Designing a minibinder against an Eggerthellaceae nitroreductase

A loop tryptophan is the landmark of this site on a nitroreductase from Eggerthellaceae, with other aromatic rings and several arginines around it. All structures and binding effects described here are computed, and none has been measured.

Target sequence: MTEATESKTFLEMTRDRWSVRRFSDQQISAEHMDRILEAGRNAPSACNYQPQRILVLQSDEAIATVRGVTGWAFNAPTVLLVCSDLTESWKNPDGCDSAEVDATIALDHMMMEAWECGVGSTWVRGFDERVMRKAFNVPDTWKIVALMPMGYPSEQARPSRWHFKRKSNEDLYRFL

Starting binder, 76 residues: MSDYDFSEEMFERFLAMLAEAGVTKADFDDVDPDSDGSHFDNVDPDVFEVTAHMASIYGLSSDEAYAFLKETKRRL

Predicted complex (target, then binder):
């Protein structure tokens, strides 16, 4: 009995996923969005403080606004504006702050669940943070971490050839 | 007409990287150098990746990177 087309292991998804930057205009279904949001809600965080604060931008007005701030939103029908509340994050005694790490983990969980649903995405950090903050009235206590345009890939979407260039295990890992 | 001032060295470097990536003139077909647009909708994935790399090297905003891409198209 084959279920291979409906069920991939997490490892297989880490191999198959690529940054999608060309999207259909079809909006992400409510069912798929609910799964993506649940994955982000289940992410671990330091002391379980859950400092991630994510704006899900889907309205015509919100999409037009983000496109006015950056050209890196592509034609995505949904954009996540990923923030972290600096007043809620865990901080070690030396002043390090887990806010960005925790929000990044939540976003990564959302990215992988999106892929499982057939929803493509890309991460964007190239934008003027001050302009973005003003555009969406982001509180001063929130750190803006990233944008994630996402949607169903268009028929023309393909990975870049650079996607397949992976560093070796010897470059990335050392056993001690 | 682009309002940005890009050096000839930037274009030479970009073209060299595109050639290394196997990108051809046809891969720019969706870029309209005369448009007022500054969004990377429908840009070929390899053209995009090299453009983003140039933006990182030279500290370009998305508007500047797209203007650079349009000016490159004019030169092809």
């Amino acid at each position: 009995m084959t279920e291979a087309t409906e069920s991939k292991t997490f490892l297989e998804m880490t191999r198959d996923r690529w940054s999608v930057r060309r999207f259909s205009d079809q909006q992400i279904s409510a069912e798929h969005m609910d799964r993506i949001l649940e994955a982000g809600r289940n992410a671990p965080s330091a002391c379980n403080y859950q400092p991630q604060r994510i704006l899900v931008l889907q309205s015509d007005e919100a999409i037009a606004t983000v496109r006015g701030v950056t050209g890196w939103a592509f034609n995505a029908p949904t954009v996540l504006l990923v923030c972290s509340d600096l007043t809620e994050s865990w901080k070690n005694p030396d002043g390090c702050d887990s806010a960005e790490v925790d929000a990044t983990i939540a976003l990564d969980h959302m990215m992988m669940e999106a892929w499982e649903c057939g929803v493509g995405s890309t991460w964007v950090r190239g934008f003027d943070e001050r302009v973005m903050r003003k555009a969406f009235n982001v509180p001063d206590t929130w750190k803006i971490v990233a944008l994630m345009p996402m949607g169903y890939p268009s028929e023309q979407a393909r990975p870049s050839r650079w996607h397949f260039k992976r560093k070796s295990n010897e470059d990335l890992y050392r056993f001690l | 007409m682009s309002d940005y001032d890009f050096s000839e060295e930037m274009f030479e470097r970009f073209l060299a990287m595109l050639a290394e990536a196997g990108v051809t003139k046809a891969d720019f077909d969706d870029v309209d150098p005369d448009s007022d647009g500054s969004h990377f909708d429908n840009v070929d994935p390899d053209v995009f990746e090299v453009t983003a790399h140039m933006a990182s090297i030279y500290g370009l905003s998305s508007d500047e990177a797209y203007a650079f891409l349009k000016e490159t198209k004019r030169r092809l």

At the start, binder F40 and F48 rest against target W72 and F74. Binder acids pair with target arginines: D30 with R22, D41 with R67, D44 with R158, D46 with R158 and R161, and E49 with R21. Each variant is built from and compared with the parent sequence, the best design so far, and its substitutions carry forward only if it becomes the new parent.

F11V, V23A and S38N leave predicted affinity about the same, so the parent stays. Binder position 11 has no steady target contact, while 23 and 38 only graze target R161 and G71, before and after.

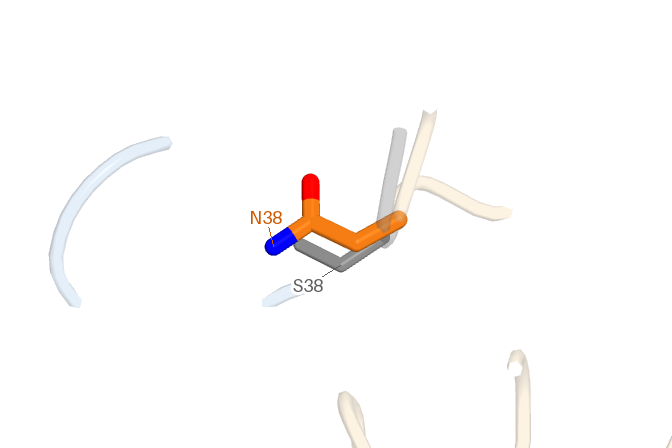
S38N is shown with no target residue near enough to draw; close-ups use gray for old side chains, orange for new and blue for the target. Throughout, dashed lines are the polar contacts of just the one model drawn; a bond that most other predictions lack is treated as absent in the text.

D41S, F48H and A55R make the modelled interaction much weaker, with no reliable pose. Serine cannot keep D41's salt bridge to target R67, and histidine is more polar than the phenylalanine lying against target R21, W72 and F74. Either could matter; binder A55 has no steady contact to lose.

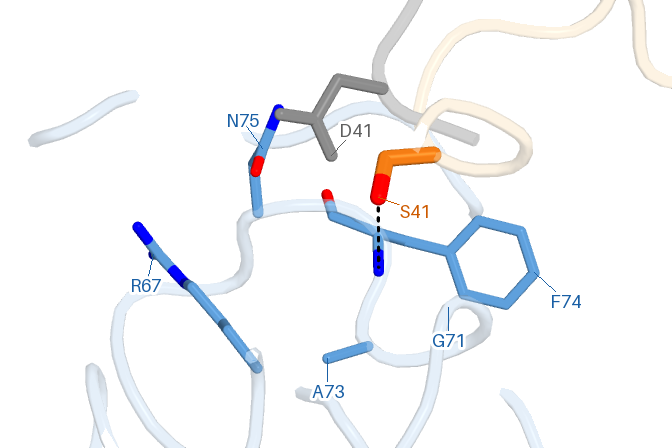
D41S is shown with target R67, G71, A73, F74 and N75.

F40D with S62L is predicted to impair binding, and the binder cannot be placed confidently. Plausibly, aspartate suits the target's aromatic patch poorly, while leucine lacks the hydroxyl for binder S62's hydrogen bond to the target G71 backbone.

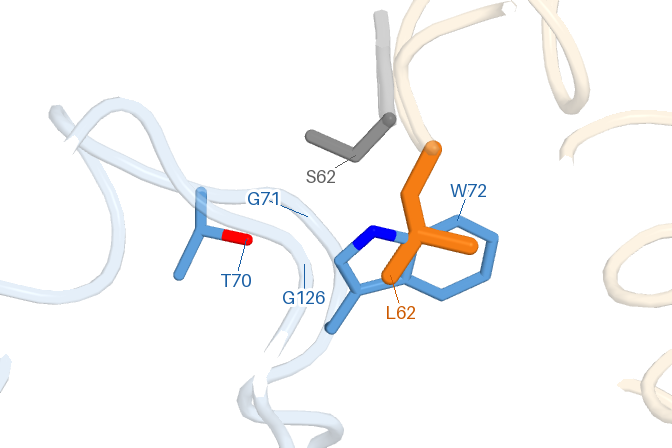
S62L is laid onto the earlier design's pose, beside target T70, G71, W72 and G126.

With F40L and D46M, predicted affinity is lower and the pose uncertain. The binder gives up both a ring against target W72 and F74 and a charge paired with target R158 and R161, so the two costs cannot be separated.

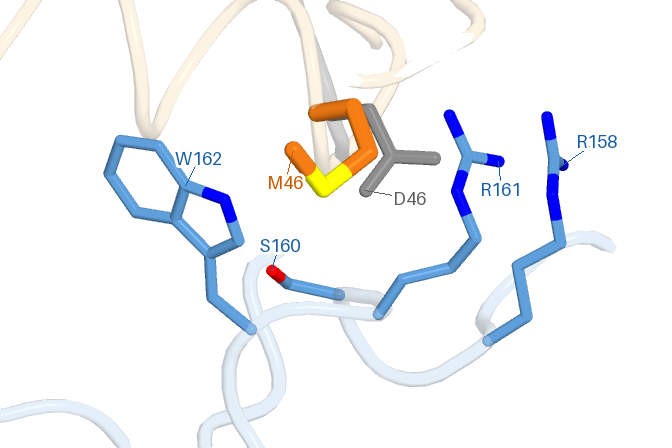
D46M appears with target R158, S160, R161 and W162.

The variant carrying D41Y, N42E and S62Q is far less likely to bind, by the model. No dependable pose emerges. Tyrosine removes the charge facing target R67, and glutamine may be too long for serine's place against target G71 and W72. In the parent, N42 only brushes target R22.

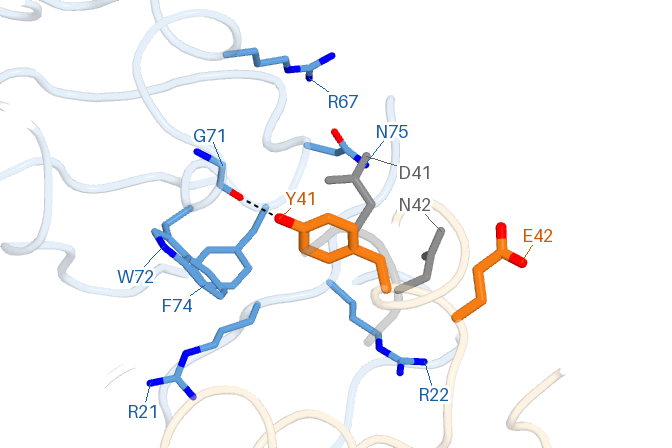
D41Y and N42E are shown with target residues including R22, R67 and N75.

With D3K, H39Q and D63F, the modelled interface improves greatly, and this becomes the parent sequence. Where H39 simply leans on target R67, Q39 in the binder loop hydrogen-bonds to the backbone of target R67 and T70. In helix 3, F63 covers target G68 through G71, where aspartate made no steady contact. Binder S62 gains a hydrogen bond to target T70, while binder A65 leaves target W72. Position 3 makes no steady contact either way, so Q39 and F63 are the likelier contributors.

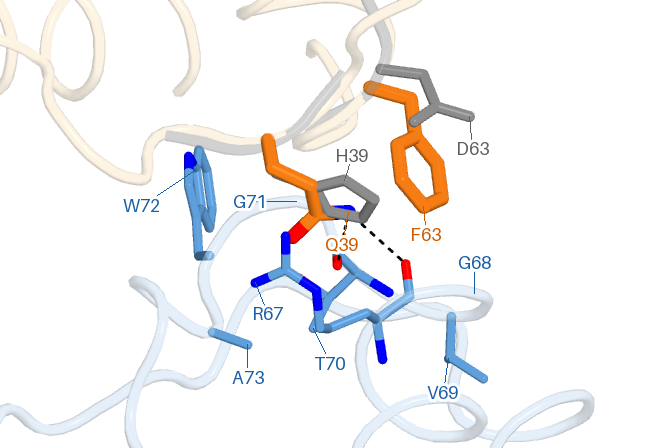
H39Q and D63F are shown along target R67 through A73.

F40E, F48L and E49P sharply lower predicted affinity, leaving no trustworthy pose. Both binder rings on target W72 and F74 are gone, as is the acid paired with target R21. Proline may also disrupt helix 2.

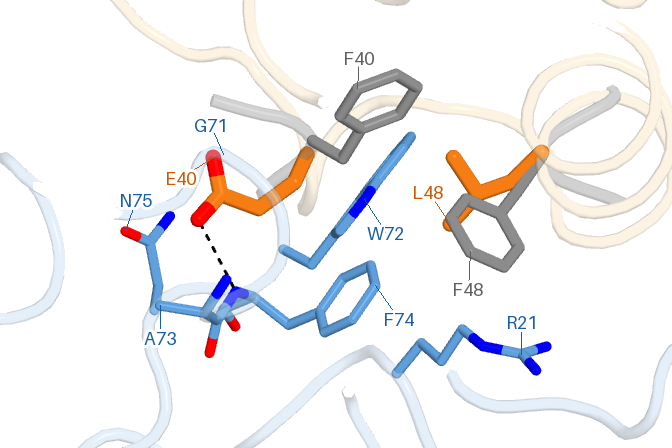
F40E and F48L appear with target residues including R21, W72 and F74.

With N42S, D44E and F63L, the modelled interface deteriorates badly. S42 keeps a backbone hydrogen bond to target R22, and E44 pairs with target R22 as well as R158, but L63 loses the ring's contacts along target G68 through G71. Binder D46 also lets go of target R158, and binder S62 of target T70. A broad, flat side chain may suit that glycine-rich stretch better than a branched one.

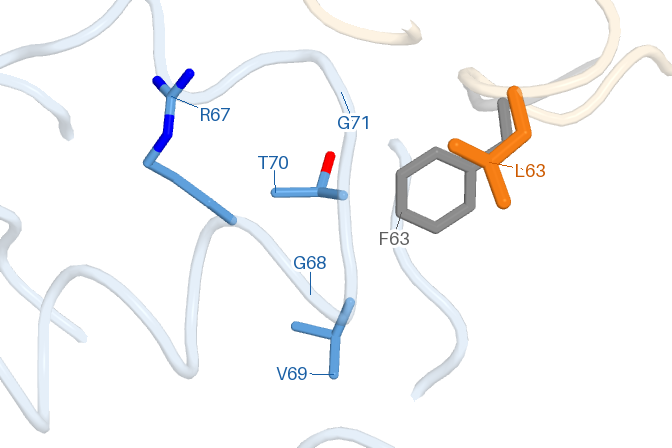
F63L is shown beside target R67 through G71.

Q39L and F48I weaken the modelled interaction. Leucine cannot make glutamine's hydrogen bonds, and I48 reaches target R21 and F74 but not W72. Binder A52 and A65 now touch that tryptophan, but binder F40, S62 and F63 lose contacts at target T70 and G71, suggesting a shifted fit.

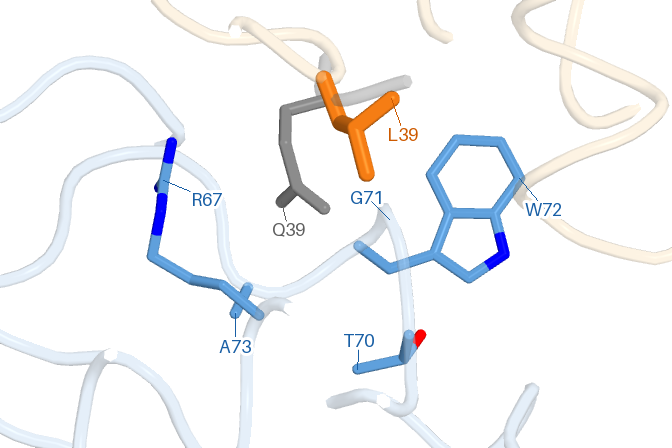
Q39L appears with target R67 and T70 through A73.

S38N with N42G is predicted to improve binding, and both join the parent sequence. Position 38 still only grazes target G71. G42 loses the backbone hydrogen bond to target R22, while binder D41 gains contact with target F74. Since S38N was earlier part of a neutral variant, glycine may be letting the loop settle, though the contacts do not clearly explain the gain.

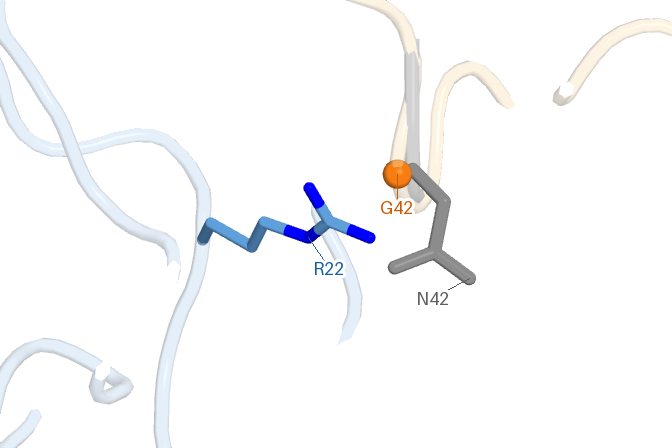
N42G is shown next to target R22.

M17Q, Q39H and Y66K make binding far less likely, by the model. H39 keeps the hydrogen bond to the target R67 backbone but loses the one to T70, and binder D41 loses its bond to the target N75 backbone. Positions 17 and 66 have no steady target contact before or after, though they could affect the binder's fold.

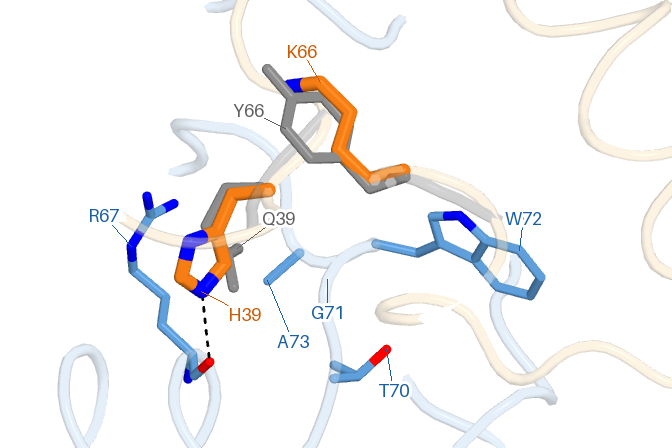
Q39H and Y66K are shown with target R67 and T70 through A73.

Predicted affinity is higher with L15M, V23L and H53R, giving a new parent sequence. Unlike histidine, R53 in helix 2 reaches target W162, and arginine's flat, charged end is generally well suited to a tryptophan face. That is a plausible cause, though not an isolated one: position 15 still lacks steady contact, and 23 still only skims target R161.

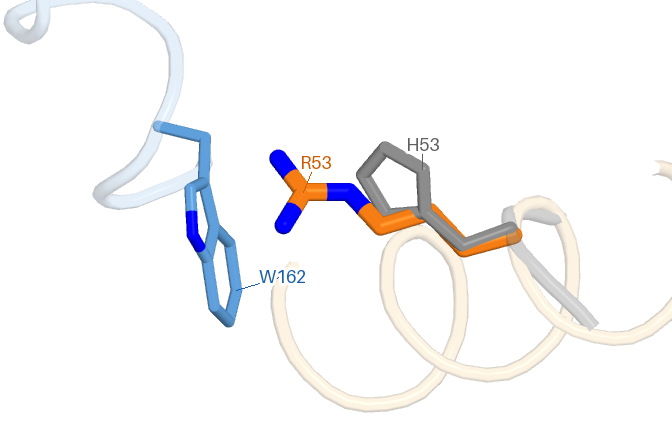
H53R appears beside target W162.

Q39D, F40W and P45D are predicted to impair binding severely. W40 still lies on target W72 and F74, and D45 gains a salt bridge to target R21 while losing proline's contact with R158. However, the shorter D39 loses glutamine's hydrogen bonds, and binder D41 loses its polar links to target R67 and N75. Those losses along the loop may outweigh the new charge pair.

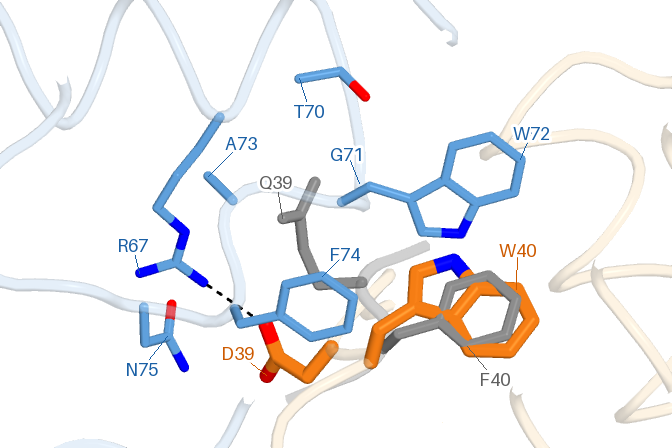
F40W and Q39D are shown with target R67 and T70 through N75.

With F40L, R53Q and F63Y, the modelled interaction gets much weaker. L40 keeps target W72 but misses F74, and Q53 no longer holds target W162. Y63 adds hydrogen bonds to the backbone of target R67 through T70, yet these do not rescue the combination, and tyrosine's own effect remains unknown.

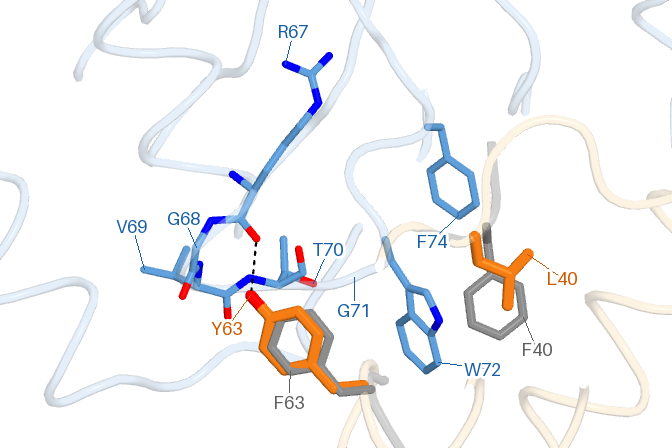
F63Y and F40L appear with target R67 through W72, and F74.

S61T and E64Q leave the modelled interaction essentially unchanged and are not kept. Neither position has a steady target contact with its old or new side chain.

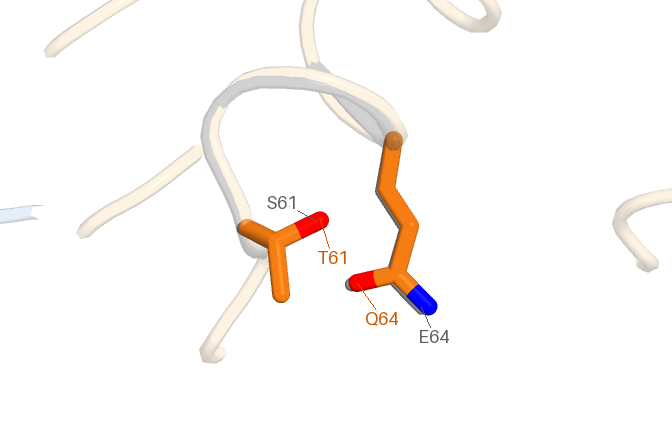
S61T and E64Q are shown with no target residue close enough to draw.

F40E, E49W and R53K give far lower predicted affinity. E40 hydrogen-bonds to target W72 but loses F74, W49 touches target W162 but forfeits the salt bridge to R21, and K53 lacks arginine's contact with W162. Positive charge alone may therefore be insufficient at 53, although the neighbouring W49 could also interfere.

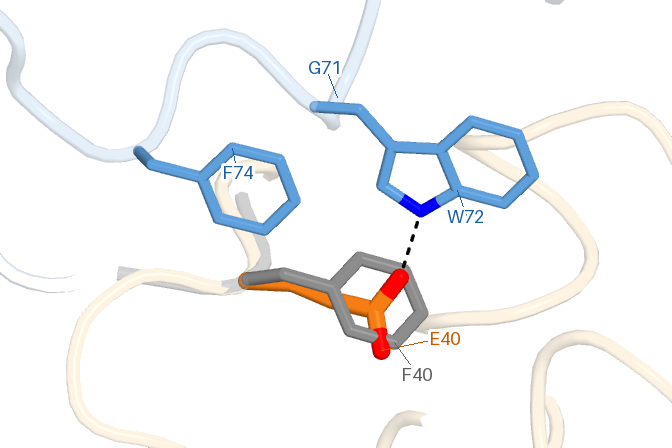
F40E is shown with target G71, W72 and F74.

The best design, predicted to bind far better than the start, carries D3K, L15M, V23L, S38N, H39Q, N42G, H53R and D63F.

Final sequence: MSKYDFSEEMFERFMAMLAEAGLTKADFDDVDPDSDGNQFDGVDPDVFEVTARMASIYGLSSFEAYAFLKETKRRL

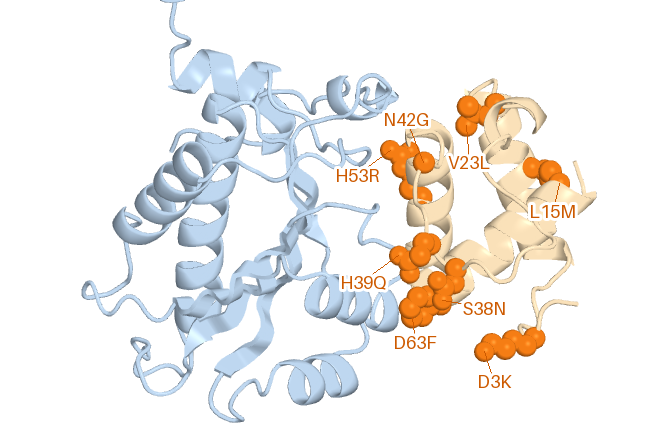
The final complex is shown with the target in pale blue, the binder in pale orange and the changed side chains as orange spheres.

The predictions favor a binder with phenylalanines at 40 and 48 against target W72 and F74, and a flat ring at 63 over target G68 through G71. Nearby target backbone is best met by a glutamine at 39 and a small hydroxyl side chain at 62. Acids at binder 41, 44, 46 and 49 pair with target R67, R158, R161 and R21, while binder V50 and R53 cover target W162. Glycine at 42 may help the binder loop fit.

The predictions disfavor replacing either central phenylalanine, removing the acids at 41, 46 or 49, or trading away the hydrogen bonds at 39 and 62, even when new contacts appear elsewhere. Because every variant combines substitutions, each of these preferences is an inference.